# Substitutions in a minibinder against Cryptosporidium prefoldin subunit 2

The starting design was a 65-residue minibinder that laid one of its strands alongside a strand of the target, prefoldin subunit 2 from Cryptosporidium. Every structure and binding effect described here was predicted by computation, and none was measured.

Target sequence: MSIEDKNKVIGEQISQLERKLKLLNNKISELTQDSKEHGLVLNAFEKVEPERRCFRVVGGVMVERNVKTVKPALEKEKAALDSAIVELEKQYDATEGELKSLIESLNKSSSDATPAQASSSSSSGVNVVSN

Starting design: SEFKREMEEEAARHGFRVVVVAIRRAKGPPILYVVPLEEPESEEMERRVRALVLEIGARFERAAQ

Co-folded model of the target and the binder:
Amino acid sequence: MSIEDKNKVIGEQISQLERKLKLLNNKISELTQDSKEHGLVLNAFEKVEPERRCFRVVGGVMVERNVKTVKPALEKEKAALDSAIVELEKQYDATEGELKSLIESLNKSSSDATPAQASSSSSSGVNVVSN
Amino acid sequence: SEFKREMEEEAARHGFRVVVVAIRRAKGPPILYVVPLEEPESEEMERRVRALVLEIGARFERAAQ
Repeated sequence: MSIEDKNKVIGEQISQLERKLKLLNNKISELTQDSKEHGLVLNAFEKVEPERRCFRVVGGVMVERNVKTVKPALEKEKAALDSAIVELEKQYDATEGELKSLIESLNKSSSDATPAQASSSSSSGVNVVSN
Repeated sequence: SEFKREMEEEAARHGFRVVVVAIRRAKGPPILYVVPLEEPESEEMERRVRALVLEIGARFERAAQ
């Protein structure tokens, strides 16, 4: 496999990771908004009697519930959302680190195609030594 | 949140004060809760609020697709 072939593969992987980061960020934003909405409803339910009617609609099916029954279910769902957000944030961070590694590999390949390679053994020191 | 505000405003135009909660889940179908803030004064008003809840649910299902 030539250097050009390796760089094309790395470039394709970078694009895939960038798309994954965008999807993760969109999902995190979506779940965060849902969690905030659950919190607002739970706060509103603090002012409402437990026997107040609440209609639950799922898949076109409407079922009558009350706040006493719905409040614990919303609390559980919010906790699940918050846990999923934490997991997605971990996946985002891991994917971002993977992306950075691939970008560095591509930059190193481009640098190796020029006479700048000589600073590489002192350049694990050049940026690090300059620090 | 925009869906919630729109549906609450539409319900108000029909004479019903409600709280709308739309929950999108990673697994399974989305869930909608509609909480009437006032008890219906008649069986006719009860039928009307139930019809409104079903209509909000249908709009929610279309928007979730």

In the binder's second strand, Leu32 and Val34 made backbone hydrogen bonds with target Val57 and Phe55. On one face of this shared sheet, binder Tyr33 lay against target Cys54, Arg56, Val70 and Leu74, and binder Val35 against target Phe45 and Cys54. Nearby, Val21 and Ile23 of the binder's first strand met a target helix at Val41 and His38. On the other face, the binder's second helix covered target Phe55 and Met62, flanked by salt bridges to target Arg53 and Glu64. All substitutions below were made in the binder.

## S1H+P36V

In complex with the target, S1H+P36V was predicted to enhance affinity over the starting design. Binder Pro36, at the end of the second strand, had rested on target Phe55. Valine kept that contact and added a backbone hydrogen bond with target Arg53, plausibly because it has the amide hydrogen that proline lacks. At the binder's N-terminus, histidine lost the backbone hydrogen bond that Ser1 had made to target Glu37.

Binder Ile23, Arg24 and Val35 also gained contacts with target Val41, Glu37 and Val67, respectively. Longer strand pairing was an attractive explanation, although neither substitution was tested alone. Both were carried forward.

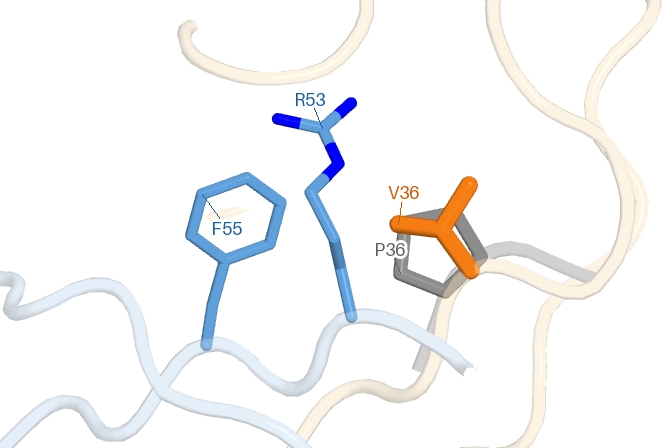
P36V beside target Arg53 and Phe55, with the old binder laid onto the new pose, the old side chain gray, the new one orange and target residues blue. Each close-up shows one of several predicted models, with close polar atoms joined by dashes; the text counts only contacts that most of the models share.

## R25H+L54G

The R25H+L54G candidate was predicted to bind far worse than the best design so far. Leu54, in the binder's second helix, had packed against target Met62, which glycine hardly reached. In the binder's loop, histidine lost the faint contacts of Arg25 with target Asp34 and Val58. The contacts just gained by binder Ile23, Arg24 and Val35 disappeared too. Glycine removes packing surface and tends to destabilize helices, but its share of the loss could not be separated.

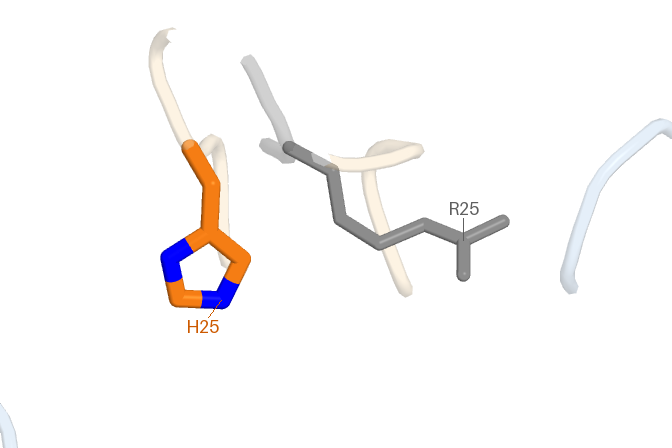
R25H, with the old binder laid onto the new pose and no target residue near enough to draw.

## L32R+E39Y

What L32R+E39Y produced was much weaker predicted binding. Binder Leu32 had both paired with and packed against target Val57, while Glu39, in a binder loop, had formed a salt bridge with target Arg53. The candidate could not be placed reliably, so its new contacts were unknown. Putting a charge against valine, removing the salt bridge, or both may have been responsible.

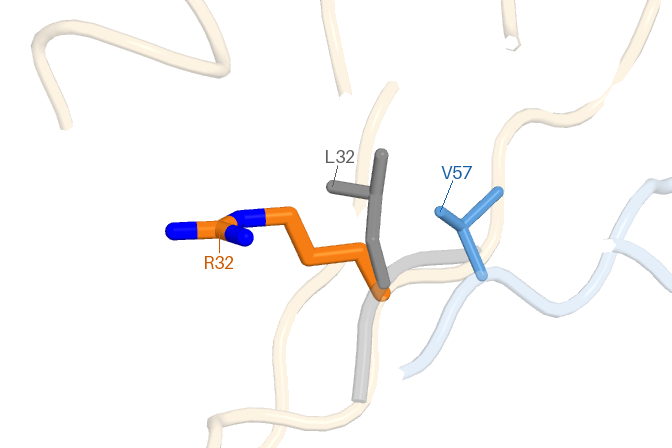
L32R shown with target Val57.

## P29V+V35S

Against the best design so far, P29V+V35S was predicted to make a much poorer binder. Val35, in the binder's pairing strand, had nestled among target Phe45, Arg52, Cys54 and Val67. Serine retained only Cys54 from that group and added a hydrogen bond to the backbone of target Arg53. In the binder's loop, replacing Pro29 removed a contact with target Val58. The new polar bond apparently could not repay the nonpolar packing lost at the two sites.

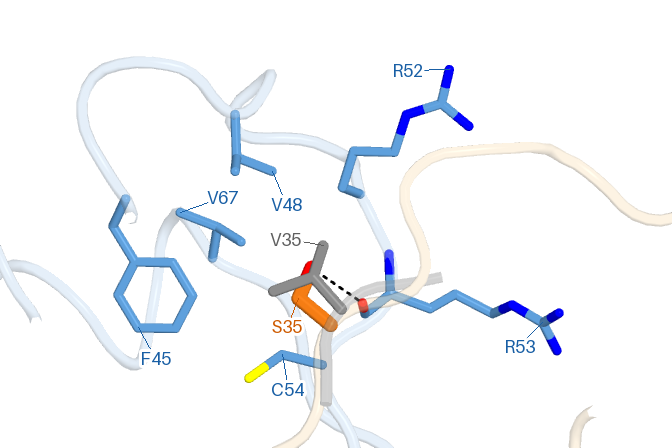
V35S among target Phe45, Val48, Arg52, Arg53, Cys54 and Val67.

## V19A

V19A was computed to be an affinity-reducing substitution. Val19, in the binder's first strand, had only grazed target Val48, and alanine made no lasting contact. Binder Ile23, Arg24 and Val35 also let go of target Val41, Glu37 and Val67. This suggested that side-chain bulk at position 19 helped seat the neighboring parts of the binder, despite making little direct contact.

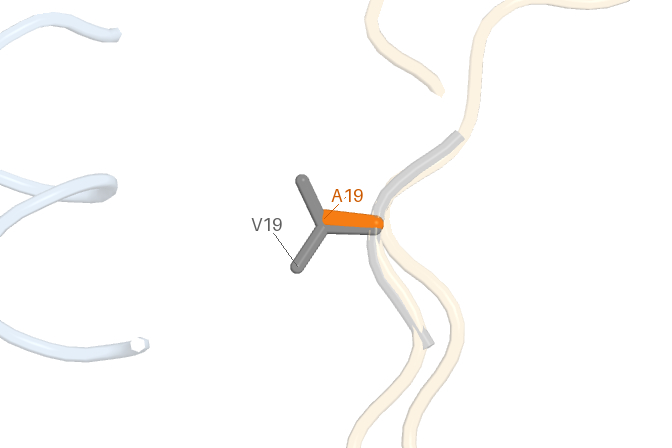
V19A, with the old binder superimposed on the new pose and no target residue within drawing range.

## P40E

The P40E candidate was predicted to bind about as well as the best design so far. Pro40, in the loop before the binder's second helix, had only brushed target Arg53. Glutamate might have paired with that arginine but found no steady partner. Little was lost or gained at this peripheral site, and proline stayed.

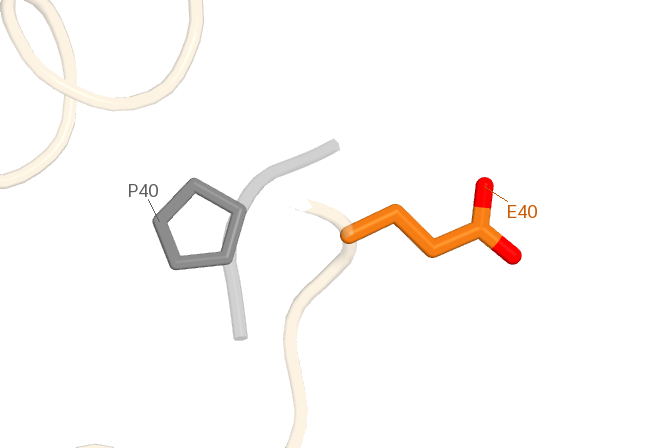
P40E, with the old binder overlaid on the new pose and no target residue close enough to show.

## V34T+E61R

V34T+E61R produced much weaker binding in the prediction. Threonine at binder position 34 preserved the backbone pairing with target Phe55. Glu61, in the binder's second helix, had hydrogen-bonded to the backbone of target Gly59 and Gly60, whereas arginine only skirted that turn. A carboxylate can accept hydrogen bonds from backbone amides, which an arginine side chain cannot.

New salt bridges appeared elsewhere, but binder Ile23, Arg24 and Pro29 lost contacts with target Val41, Glu37 and Val58. Losing hold of the turn was a plausible cause, though the more polar threonine may have contributed.

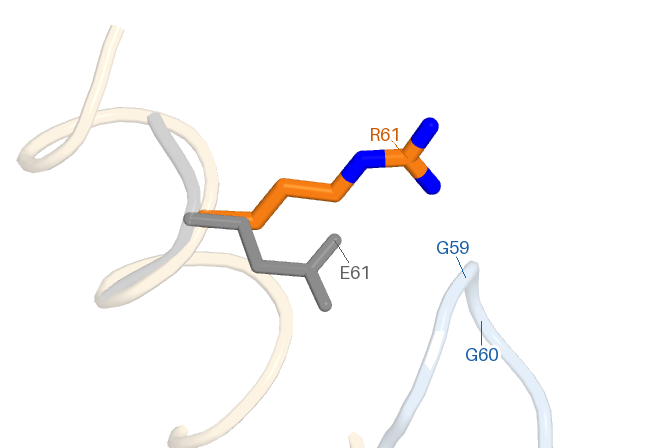
E61R near target Gly59 and Gly60, with the old binder laid onto the new pose.

## K27N+L54D

Relative to the best design so far, K27N+L54D was expected to leave a far poorer binder. Lys27, in the binder's loop, had made only marginal contact with target Glu30, and asparagine made no steady contact. Aspartate at binder position 54 gave up most of leucine's packing against target Met62, and binder Ile23, Arg24 and Val35 again lost contacts. A short, charged side chain seemed ill suited to methionine, although this pair did not isolate it.

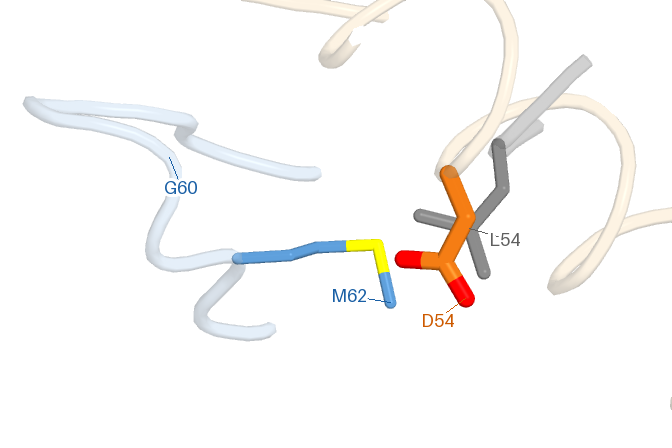
L54D beside target Gly60 and Met62.

## V53L

For the modelled complex, V53L was an affinity-reducing change. Leucine lay against target Phe55 and Met62, just as Val53 of the binder's second helix had. Farther away, binder Leu37 lost target Val48, and binder Arg25 came near the like-charged target Arg56. The larger side chain may have nudged the binder out of position, but the local contacts did not explain the result.

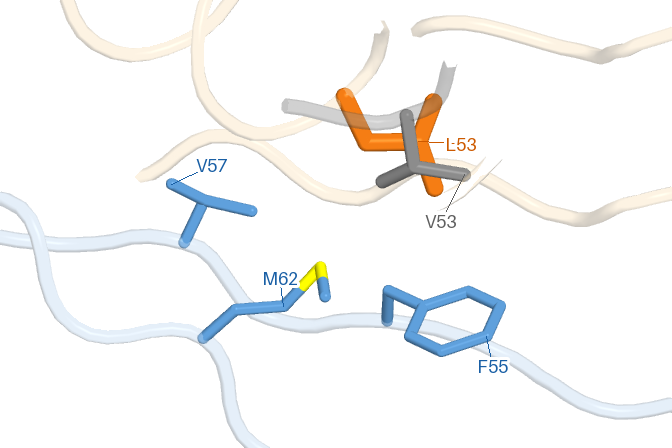
V53L with target Phe55, Val57 and Met62.

## Y33G+R50K

The Y33G+R50K candidate was predicted to bind far worse. In the best design so far, binder Tyr33 reached from the pairing strand to target Phe45, Cys54, Arg56, Val70 and Leu74. Binder Arg50, in the second helix, lay across target Phe55 and Met62 and formed a salt bridge with target Glu64. No dependable arrangement emerged for the candidate. Glycine removed the entire aromatic side chain while lysine kept the positive charge, making Y33G the likelier cause on chemical grounds alone.

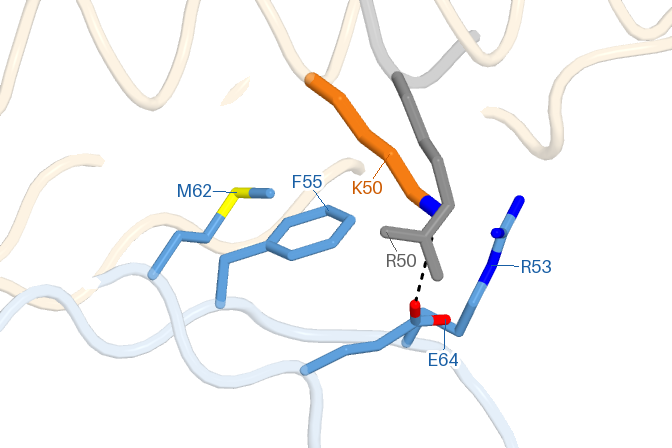
R50K with target Arg53, Phe55, Met62 and Glu64.

## Y33Q+R50M

What Y33Q+R50M gave was much weaker computed binding. Here too, the binder's placement was too uncertain to assign contacts. Glutamine offered a flexible polar group in place of the broad ring of binder Tyr33. Methionine could imitate the nonpolar stem of binder Arg50 but not its salt bridge to target Glu64. Because these positions only ever changed together, their separate importance remained unresolved.

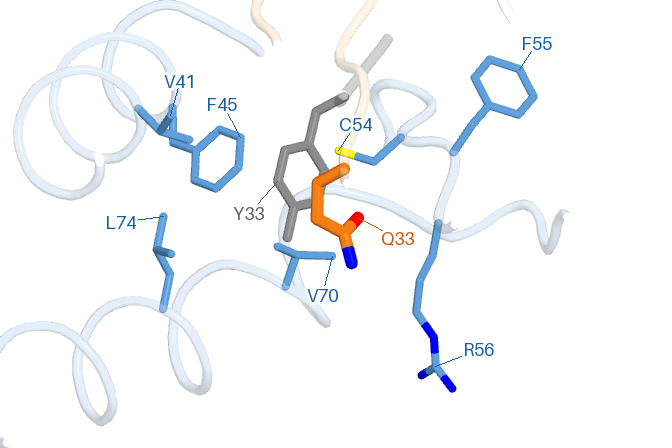
Y33Q among target Val41, Phe45, Cys54, Phe55, Arg56, Val70 and Leu74.

## V19L

Against the best design so far, V19L was predicted to make a better binder. Where valine had scarcely reached target Val48, leucine extended from the binder's first strand onto Ala44 of the target helix. Binder Val21 gained target Phe45 and binder Val36 gained packing with target Arg53, although binder Leu37 lost target Val48. Alanine leaves room on a helix surface, and leucine seemed long enough to use it, consistent with the decline when position 19 was shortened. V19L was carried forward.

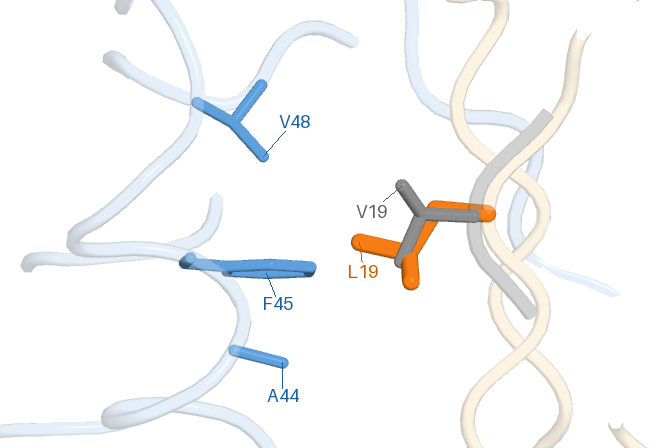
V19L facing target Ala44, Phe45 and Val48.

## L54K

L54K was predicted to be affinity-neutral. Lysine packed against target Met62 as leucine had, presumably through the methylene groups of its long side chain, while binder Val35 and Val36 lost packing with target Arg52 and Arg53. Read beside the candidates carrying glycine and aspartate, this suggested that binder position 54 needed nonpolar reach and could tolerate a charge at the tip. Leucine was retained.

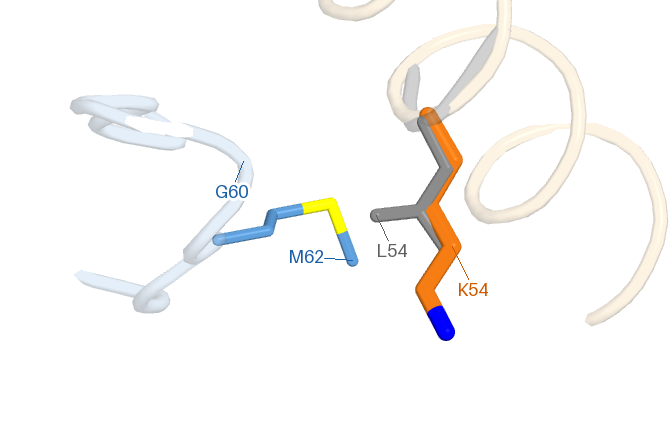
L54K beside target Gly60 and Met62.

## E46Q

The E46Q candidate was computed to bind about as well as the best design so far. Glu46, in the binder's second helix, had formed a salt bridge with target Arg53 while sitting near the like-charged target Glu64. Glutamine removed both interactions and kept only a glancing contact with Arg53. The lost attraction and the relieved repulsion may have roughly cancelled. The substitution was not kept.

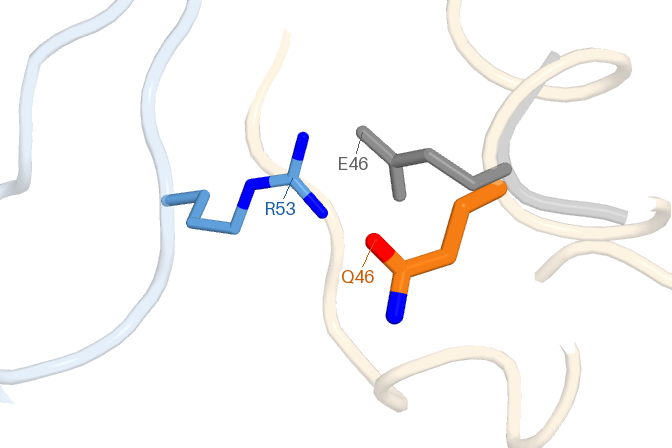
E46Q next to target Arg53.

## L19W

L19W produced much weaker predicted binding. Tryptophan touched both Ala44 and Val48 of the target, where leucine had rested on Ala44. However, binder Val21 and Tyr33 both lost target Phe45, and binder Ile23 lost target Glu37. The bulky indole probably propped the binder's sheet away from the target helix. Position 19 thus appeared to have a preferred size, with leucine ahead of both the smaller residues and this larger one.

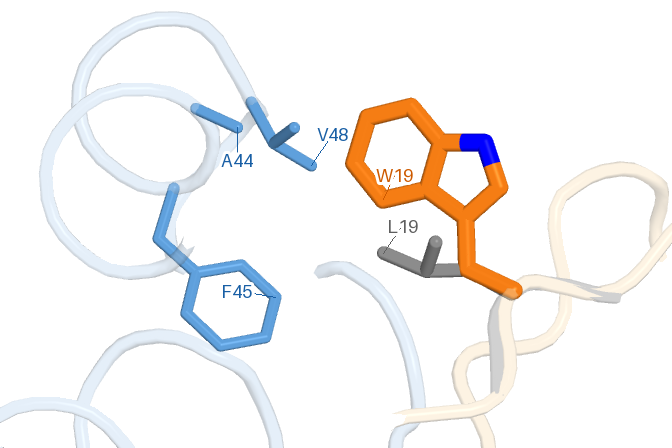
L19W with target Ala44, Phe45 and Val48, the old binder laid onto the new pose.

## V21I+V35E

Compared with the best design so far, V21I+V35E was predicted to leave a much poorer binder. Isoleucine preserved the contacts of binder Val21 with target Val41 and Phe45. Glutamate at binder position 35 gained a salt bridge with target Arg52 but lost target Phe45 and Val67. Binder Ile23 also shifted from target Glu37, His38 and Val41 to Leu74 and Glu77. As with serine, a polar group seemed a poor replacement for Val35, though neither was tested alone.

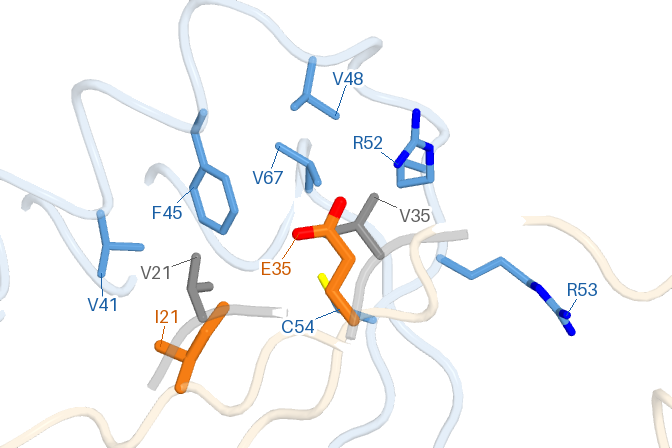
V21I+V35E with target Val41, Phe45, Val48, Arg52, Arg53, Cys54 and Val67.

## L37E+E38A

In the modelled complex, L37E+E38A was an affinity-neutral change. Both residues sat in the loop after the binder's pairing strand. Position 37 kept its backbone hydrogen bond to target Arg52, and position 38 stayed at the fringe of that same arginine. A bond made through the backbone need not depend on the side chain, which may explain the tolerance. The pair was not adopted.

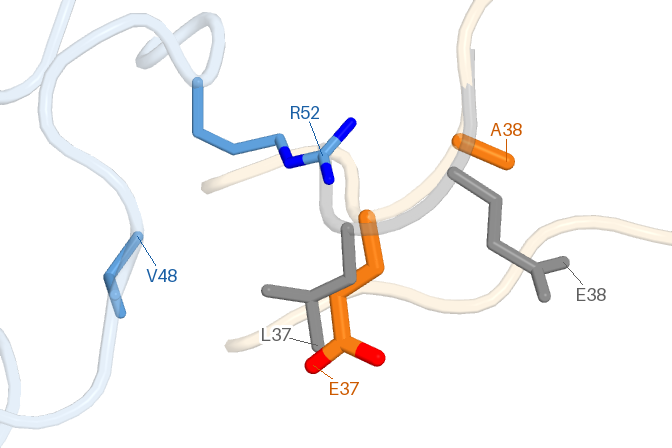
L37E+E38A near target Val48 and Arg52.

## K4F+V49L

The K4F+V49L candidate was predicted to bind better than the best design so far. Val49, in the binder's second helix, had made no consistent target contact, whereas the longer leucine reached target Phe55. Leucine also generally suits a helix better than valine does. Position 4, in the binder's first helix, had no steady target contact as either lysine or phenylalanine. The contacts pointed toward V49L, but an indirect contribution from K4F could not be excluded. Both were carried forward.

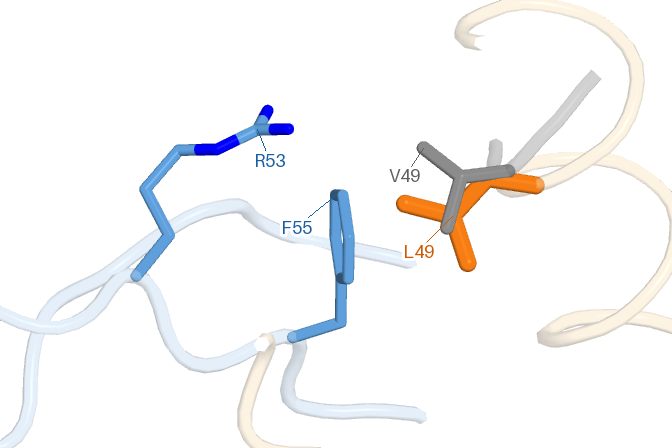
V49L beside target Arg53 and Phe55.

## M7Q+L37E

M7Q+L37E left predicted binding essentially unaltered. Neither methionine nor glutamine engaged the target from position 7 of the binder's first helix. Glutamate at binder position 37 only brushed target Arg52, this time without the backbone hydrogen bond that leucine had made, suggesting that the bond contributed little. Neither substitution was kept.

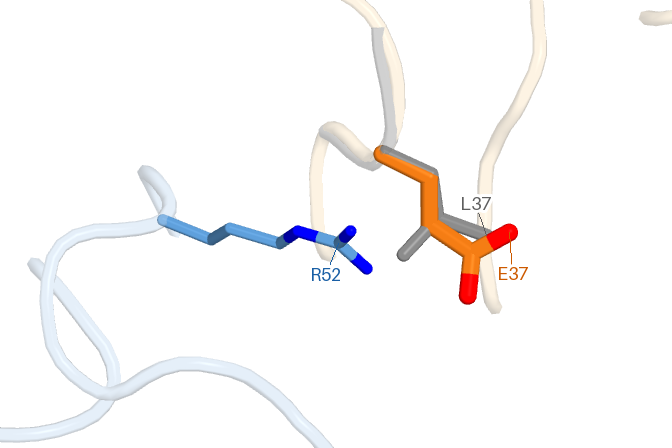
L37E next to target Arg52.

## S1H+K4F+V19L+P36V+V49L

The best design overall combined these five substitutions. It was predicted to bind far better than the starting design, and its interface was modelled with confidence.

Final design: HEFFREMEEEAARHGFRVLVVAIRRAKGPPILYVVVLEEPESEEMERRLRALVLEIGARFERAAQ

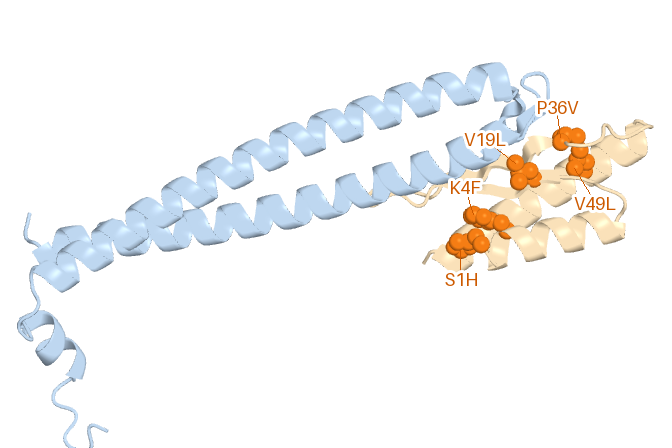
The whole final complex, with the target pale blue, the binder pale orange and the side chains that differ from the start as orange spheres.

## What the target wants from a binder

The predictions favored a binder strand paired with target Val57, Phe55 and Arg53 through positions 32, 34 and 36, with a residue at 36 that can donate a backbone hydrogen bond. On the face toward the target helices, they favored nonpolar packing from binder Val21, Ile23, Tyr33 and Val35, and a medium-sized aliphatic residue at 19 to reach target Ala44. The size preference at 19 was the best supported, since it rested on single substitutions.

On the other face, the predictions favored covering target Phe55 and Met62 with binder Leu49, Arg50, Val53 and a long side chain, leucine or lysine, at 54. Around the rim, the best design kept binder Glu39 against target Arg53, binder Arg50 against target Glu64, and binder Glu61 at the target's glycine turn. Binder positions 7, 37, 38, 40 and 46 tolerated the substitutions tried.

In the binder, the predictions argued against alanine or tryptophan at 19 and leucine at 53. With less certainty, because the evidence came from paired substitutions, they also argued against arginine at 32 or 61, loss of the ring at 33, polar residues at 35, and glycine or aspartate at 54. Candidates that gained a hydrogen bond or salt bridge while surrendering packing around target Phe45 were predicted to bind far worse.